Minibinder variants against a DUF7665 domain-containing protein

The target was a DUF7665 domain-containing protein from Betaproteobacteria.

Target sequence: MMRDKEALDTHLCSGRFLAGAAKCRWRLVQVQWPLVYIEVGARDGRRFTLRFECTGYPEAAPSATLWDSGSQQQLPAALWPRGGRVSQVFNPGWKGGAALYLPCDRESIPGHSNWLTEHPWLIWNPSRGLLQYIEAVCEVLQSHELAYEVA

Starting binder: SQLEIDRKYTNEFLDAYKKYKKANKEIQAIAAGGAITKKEFEEFMKAYVEVVKTLRAAPDEVDFSSEQQDALFHIRVRIADNYFDAKQHLIATQ

Predicted starting complex, target first:
Amino acid sequence: MMRDKEALDTHLCSGRFLAGAAKCRWRLVQVQWPLVYIEVGARDGRRFTLRFECTGYPEAAPSATLWDSGSQQQLPAALWPRGGRVSQVFNPGWKGGAALYLPCDRESIPGHSNWLTEHPWLIWNPSRGLLQYIEAVCEVLQSHELAYEVA
Amino acid sequence: SQLEIDRKYTNEFLDAYKKYKKANKEIQAIAAGGAITKKEFEEFMKAYVEVVKTLRAAPDEVDFSSEQQDALFHIRVRIADNYFDAKQHLIATQ
Repeated sequence: MMRDKEALDTHLCSGRFLAGAAKCRWRLVQVQWPLVYIEVGARDGRRFTLRFECTGYPEAAPSATLWDSGSQQQLPAALWPRGGRVSQVFNPGWKGGAALYLPCDRESIPGHSNWLTEHPWLIWNPSRGLLQYIEAVCEVLQSHELAYEVA
Repeated sequence: SQLEIDRKYTNEFLDAYKKYKKANKEIQAIAAGGAITKKEFEEFMKAYVEVVKTLRAAPDEVDFSSEQQDALFHIRVRIADNYFDAKQHLIATQ
């Protein structure tokens, strides 16, 4: 029953995960298995909470949405980050916002067999686990194309 | 043994990154003309895929210092931005 959660715990205890957390790149907010909440930073200083649905972890990829911790619901579409490739990945119209448009997302690979050729390095890898997905998200949010929030 | 793995990774990455930087310079020069053909984009993709593979392999098997991890992270961001930019110049063909 908890072998999948034990795999997650192992991945989140890795030196690589802990180093990124120490640098405030990401932060484990909460684990309410199979839900995992990770806060990540964007280029403009905003912080976003990802909610990962981890059923079948690590063999099955998780699926993620942006989460509003204050209201305990999906982040309203108007607050999603935007700009160039940021808007492609963070698309509130994709799966009703219940998934990110990334090859490492369980809900986004079906129908995108071209990603096996175009983005083989982003296809979910169980041995890398959730950190693969977290790093992909952080990479997108650090894009120079990120539309900055007006002060 | 860890030092030997770190050196092998570093050499593989630097070789792939050097090829990638050359390919990126070439595709940006083409993009300055406004559009990139599918064939031109596919040549760029070969170098892009290779460098990303070295980056992914290394993080899983190499114990990088905090500074090395930061450098690699920023390189990943730039590589991904360059990929998106090149793709935006790709000519839609029938």

Nothing was measured; all structures and effects on binding were computed.

Step 1 made binder changes Q69E and Y83S in helix 3. Q69 had grazed target R16, A19 and R25, and Y83 had rested against target H119. The variant was predicted to bind far less readily than the start, and could not be placed reliably. Losing the ring against H119 may have hurt, though the new charge could also have contributed.

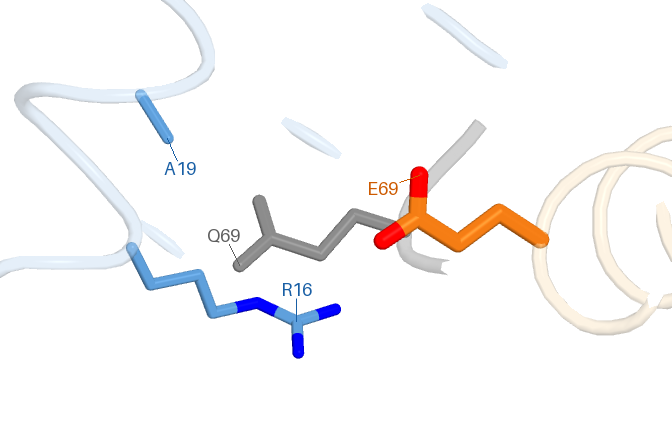
Q69E overlaid on the earlier pose, with the old side chain gray, the new one orange and target R16 and A19 blue. Dashes in these pictures mark polar contacts in a single prediction; the text counts only contacts that most of the models share.

Step 2 tried Y48L in helix 2, where the tyrosine had lightly touched target W121. When it entered the starting design, predicted binding declined sharply and no dependable pose remained. So faint a contact did not explain the loss; perhaps the ring also supported the binder's fold.

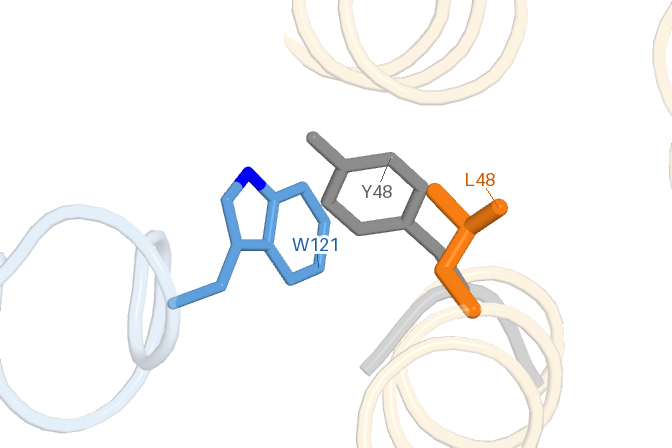
Y48L beside target W121.

Step 3 combined R56K and A57L in helix 2 with F84I in helix 3. R56 had packed and hydrogen-bonded with target W121 and R128, A57 had brushed R128, and F84 had lain against target G84, R85 and E145. If tested, the variant would be expected to fall far behind the start. Its placement was uncertain, and no single change could be blamed.

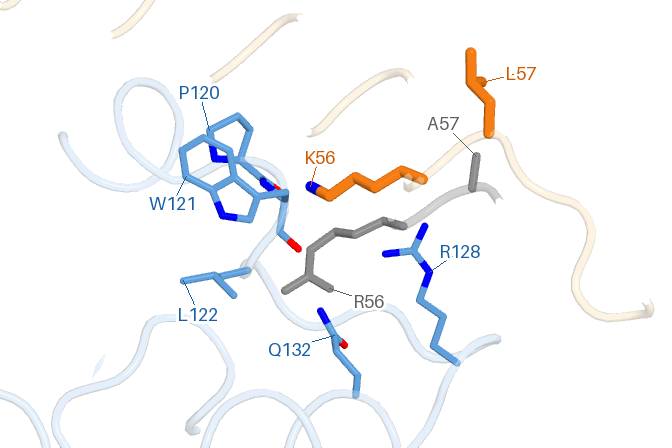
R56K and A57L overlaid on the earlier pose, near target W121 and R128.

Step 4 put R76P, A80D and F84Y into helix 3. R76 had formed a salt bridge with target E135 and touched E139, while A80 had grazed target R85, which F84 also contacted. The prediction was much weaker binding, without a settled pose. Proline plausibly disrupted the helix, though its effect was not isolated.

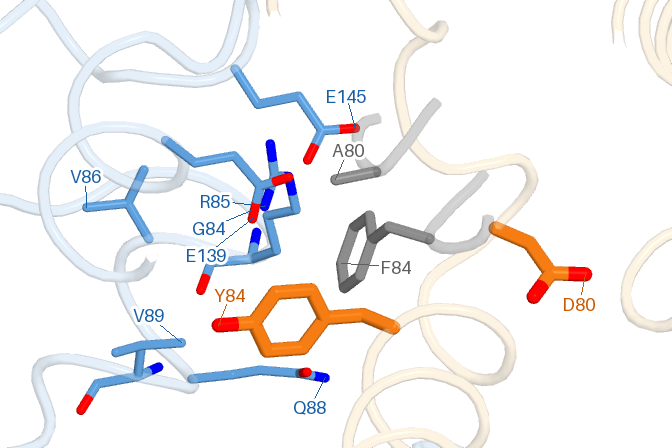
F84Y and A80D overlaid on the earlier pose, near target R85, E139 and E145.

Step 5 tried P59L in helix 2, where proline had packed against target R16 and hydrogen-bonded to it through the backbone. The modelled variant associated far more readily and became the incumbent. L59 only skimmed R16, and binder R56 lost its backbone bond to target R128. The contacts did not explain the gain; removing proline may have relaxed the backbone.

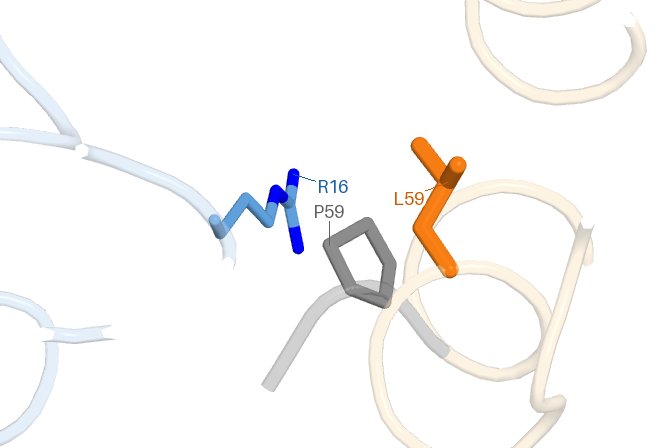
P59L beside target R16.

Step 6 made F84Y alone, replacing a ring that lay against target G84, R85 and Q88. The binder was predicted to bind about as before, and the change was dropped. Y84 kept only the R85 packing, suggesting that the hydroxyl added little.

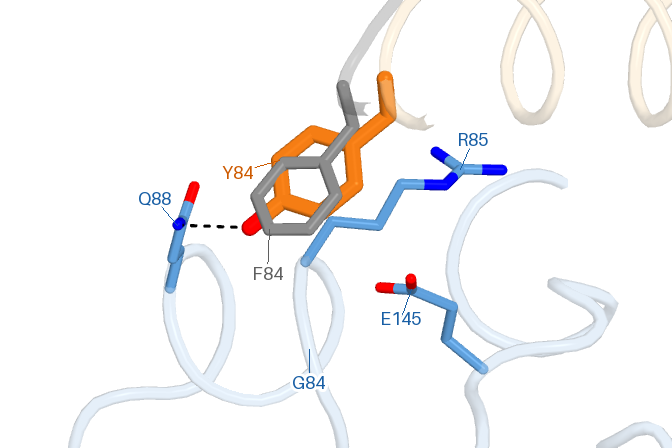
F84Y with target G84, R85, Q88 and E145.

Step 7 paired R56Q with S66V in helix 3. R56 had pressed against the likewise positive target R128, and S66 had hydrogen-bonded to target K23. With both introduced, predicted binding improved, giving a new incumbent. Q56 made only glancing contacts, while V66 packed against target A19 and K23. Binder E67 gained a salt bridge to K23, and Y48 settled against target W121. Reduced repulsion, added nonpolar packing or both may have helped.

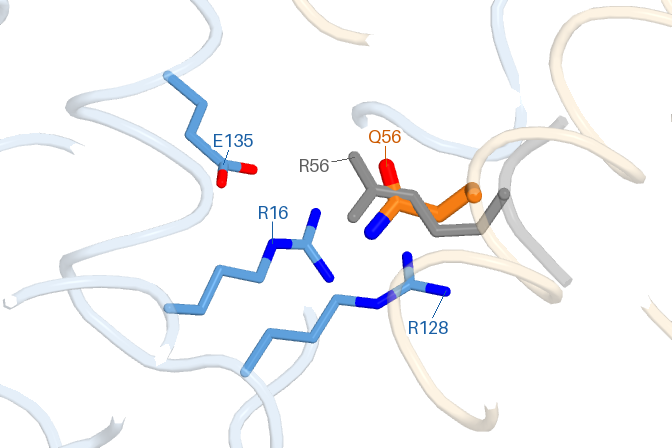
R56Q with target R16, R128 and E135.

Step 8 made E67Q and R76N in helix 3. E67 had been paired with target K23, and R76 with target E135 and E139. In a test, this variant would be expected to trail the incumbent badly. No reliable complex emerged, possibly because two complementary charges went at once.

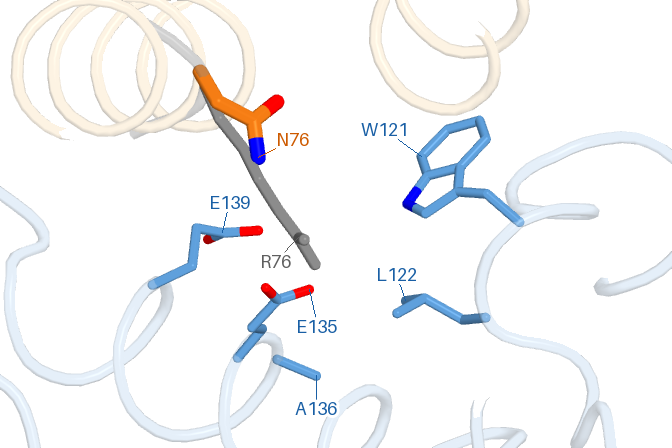
R76N overlaid on the earlier pose, near target E135 and E139.

Step 9 combined V52N in helix 2 with R76Q. V52 had leaned on target W121, and R76 had bridged the same two glutamates. Computed binding weakened greatly, leaving the pose unresolved. A polar group beside the tryptophan and the lost positive charge were both plausible causes.

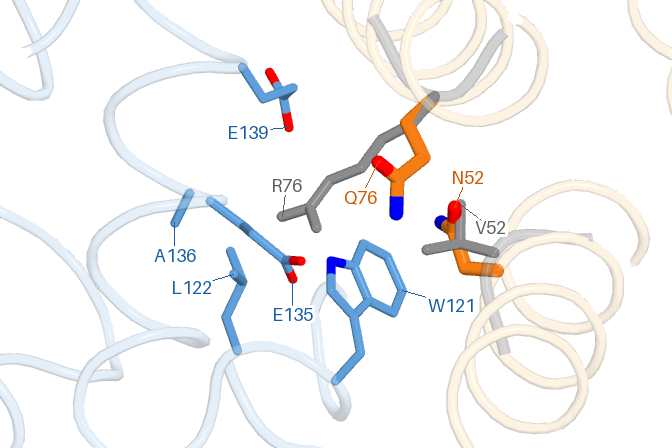
R76Q and V52N overlaid on the earlier pose, near target W121, E135 and E139.

Step 10 tried M45Q in helix 2, where methionine had packed against target E118. The modelled variant associated about as readily as the incumbent, which stayed. Q45 scarcely reached E118, suggesting that this packing mattered little.

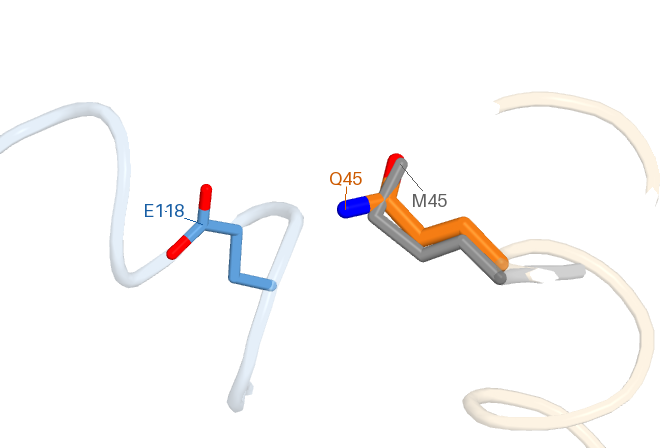
M45Q beside target E118.

Step 11 made F44Y and M45R in helix 2; of the old residues, only M45 had steadily touched the target, at E118. The binder was predicted to bind much as before, and neither change was kept. Y44 found no lasting partner, and R45 hydrogen-bonded to the backbone of target T117 without evident benefit.

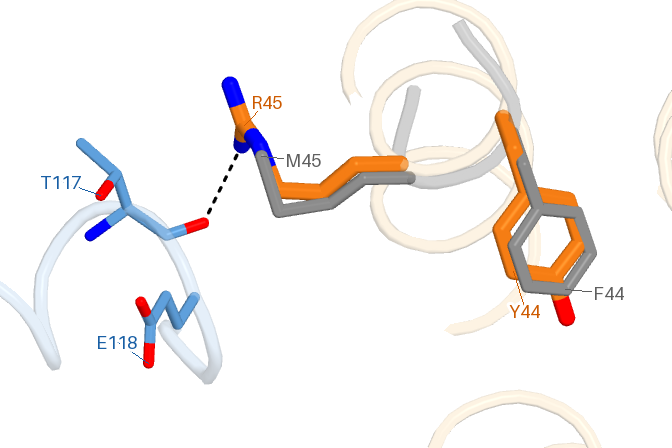
M45R and F44Y with target T117 and E118.

Step 12 introduced A80H and F84W. A80 had touched target E139, and F84 target R85 and H119. With these changes, predicted binding held steady, and the incumbent remained. H80 added contact with target W121, and W84 spread over target G84, R85, Q88 and E145. Binder R76 lost both salt bridges, perhaps offsetting the extra packing.

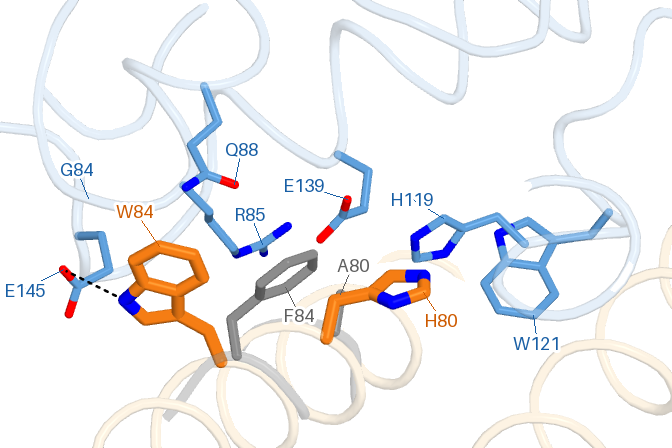
F84W and A80H with target R85, W121, E139 and E145.

Step 13 combined Y48L and V52E. Both old residues had packed against target W121, and Y48 also against H119. If tested, the variant would be expected to finish far behind the incumbent. It had no trustworthy pose. Given step 2, Y48L may have sufficed, so the glutamate's effect remained unknown.

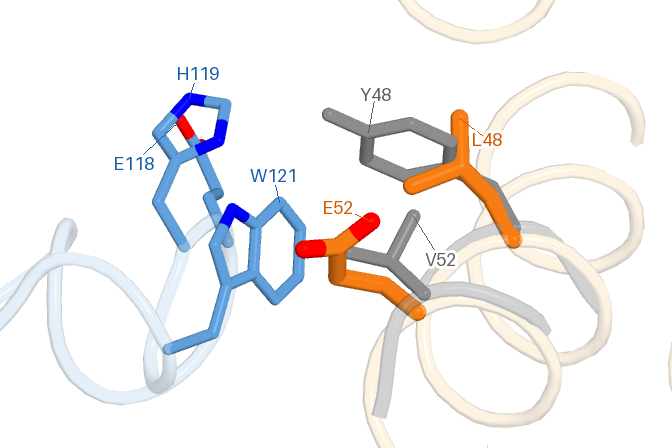
Y48L and V52E overlaid on the earlier pose, near target E118, H119 and W121.

Step 14 made Q28I, V52G and Q69L, one in each helix. Q28 had lacked steady target contact, V52 had rested on target W121, and Q69 had grazed target R16, A19 and R25. The prediction was stronger binding, and all three were carried forward. I28 stayed off the interface, L69 packed against R16, and G52 nearly lost W121, which binder Q56 now covered. Leucine against the arginine's aliphatic stem may have helped, but no change was isolated.

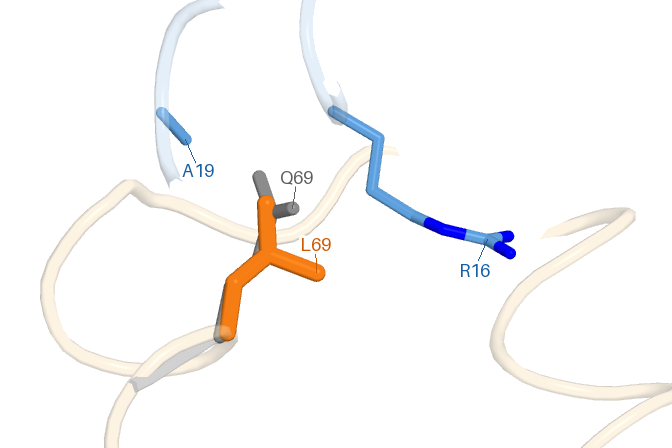
Q69L with target R16 and A19.

Step 15 placed D70N, F73L and V77A in helix 3. D70 had formed a salt bridge with target R25, F73 had covered target R25, C138, E139 and Q142, and V77 had touched the last two. The modelled variant associated about as readily as the incumbent and was set aside. The salt bridges from binder positions 70 and 76 disappeared, but L73 kept most of the packing. New hydrogen bonds, from the A77 backbone to target R85 and from Y83 to target E118, may have compensated.

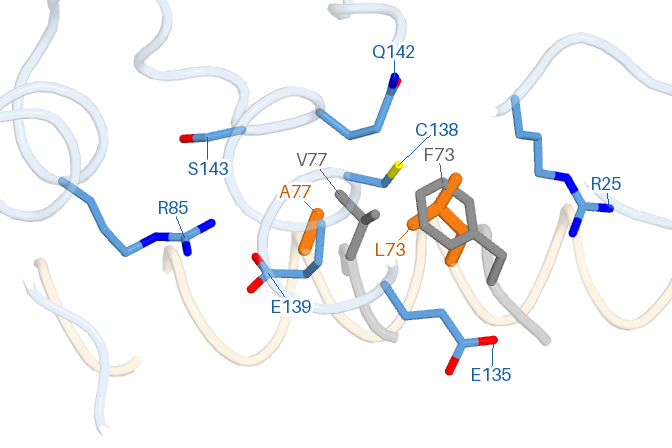
F73L and V77A with target R25, R85, C138, E139 and Q142.

Step 16 made A80L and D81T in helix 3. A80 had touched target E139, while D81 had formed a salt bridge with target R85 and hydrogen bonds with S143 and the H144 backbone. The binder was predicted to bind less readily, and the incumbent stood. L80 still touched E139, but T81 merely rested against H144. Losing the aspartate's polar network seemed the likelier cause, though leucine's bulk was not excluded.

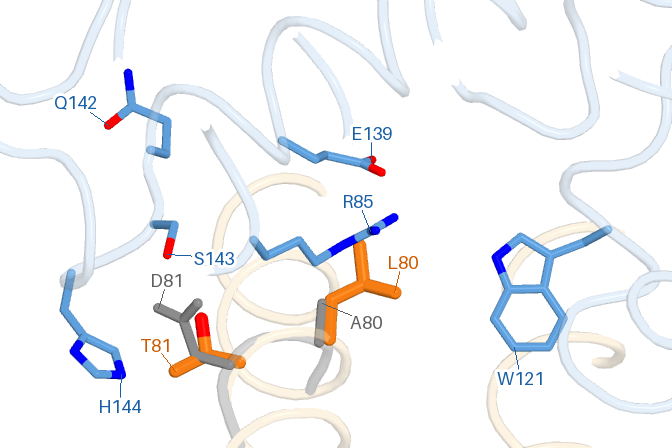
D81T and A80L with target R85, E139, S143 and H144.

The best design came from step 14 and carried Q28I, V52G, R56Q, P59L, S66V and Q69L. It was predicted to bind far better than the start, with a confidently modelled interface.

Final binder: SQLEIDRKYTNEFLDAYKKYKKANKEIIAIAAGGAITKKEFEEFMKAYVEVGKTLQAALDEVDFSVEQLDALFHIRVRIADNYFDAKQHLIATQ

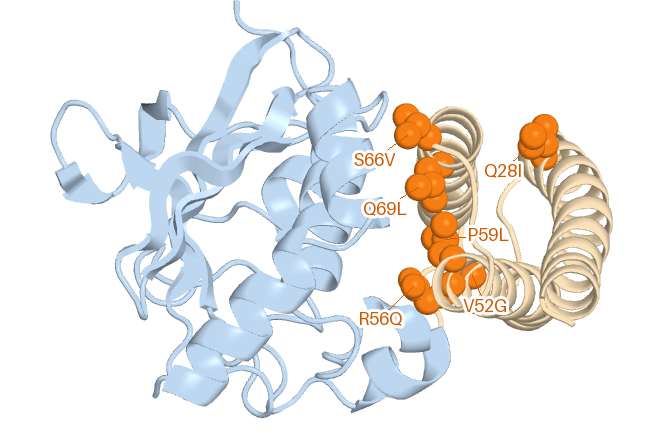
The final complex, with the target pale blue, the binder pale orange and side chains that differ from the start as orange spheres.

Overall, the predictions favored an interface carried by binder helices 2 and 3. They favored aromatic Y48 against target H119 and W121, and leucine over proline at binder position 59. On evidence from combined changes, they also favored nonpolar residues at 66 and 69 near target A19, K23 and R16, a neutral residue at 56 beside target R128, aromatic Y83 on target H119, positive R76 facing target E135 and E139, and acidic D81 at target R85, S143 and H144.

Binder position 45 accepted polar residues, 73 and 77 smaller nonpolar ones, and 84 other aromatics. The clearest thing to avoid was leucine at 48. Polar residues at 52 and replacements of R76 appeared only in variants predicted to be far worse, but always alongside other changes, and the R76 salt bridges could be lost without a net predicted cost.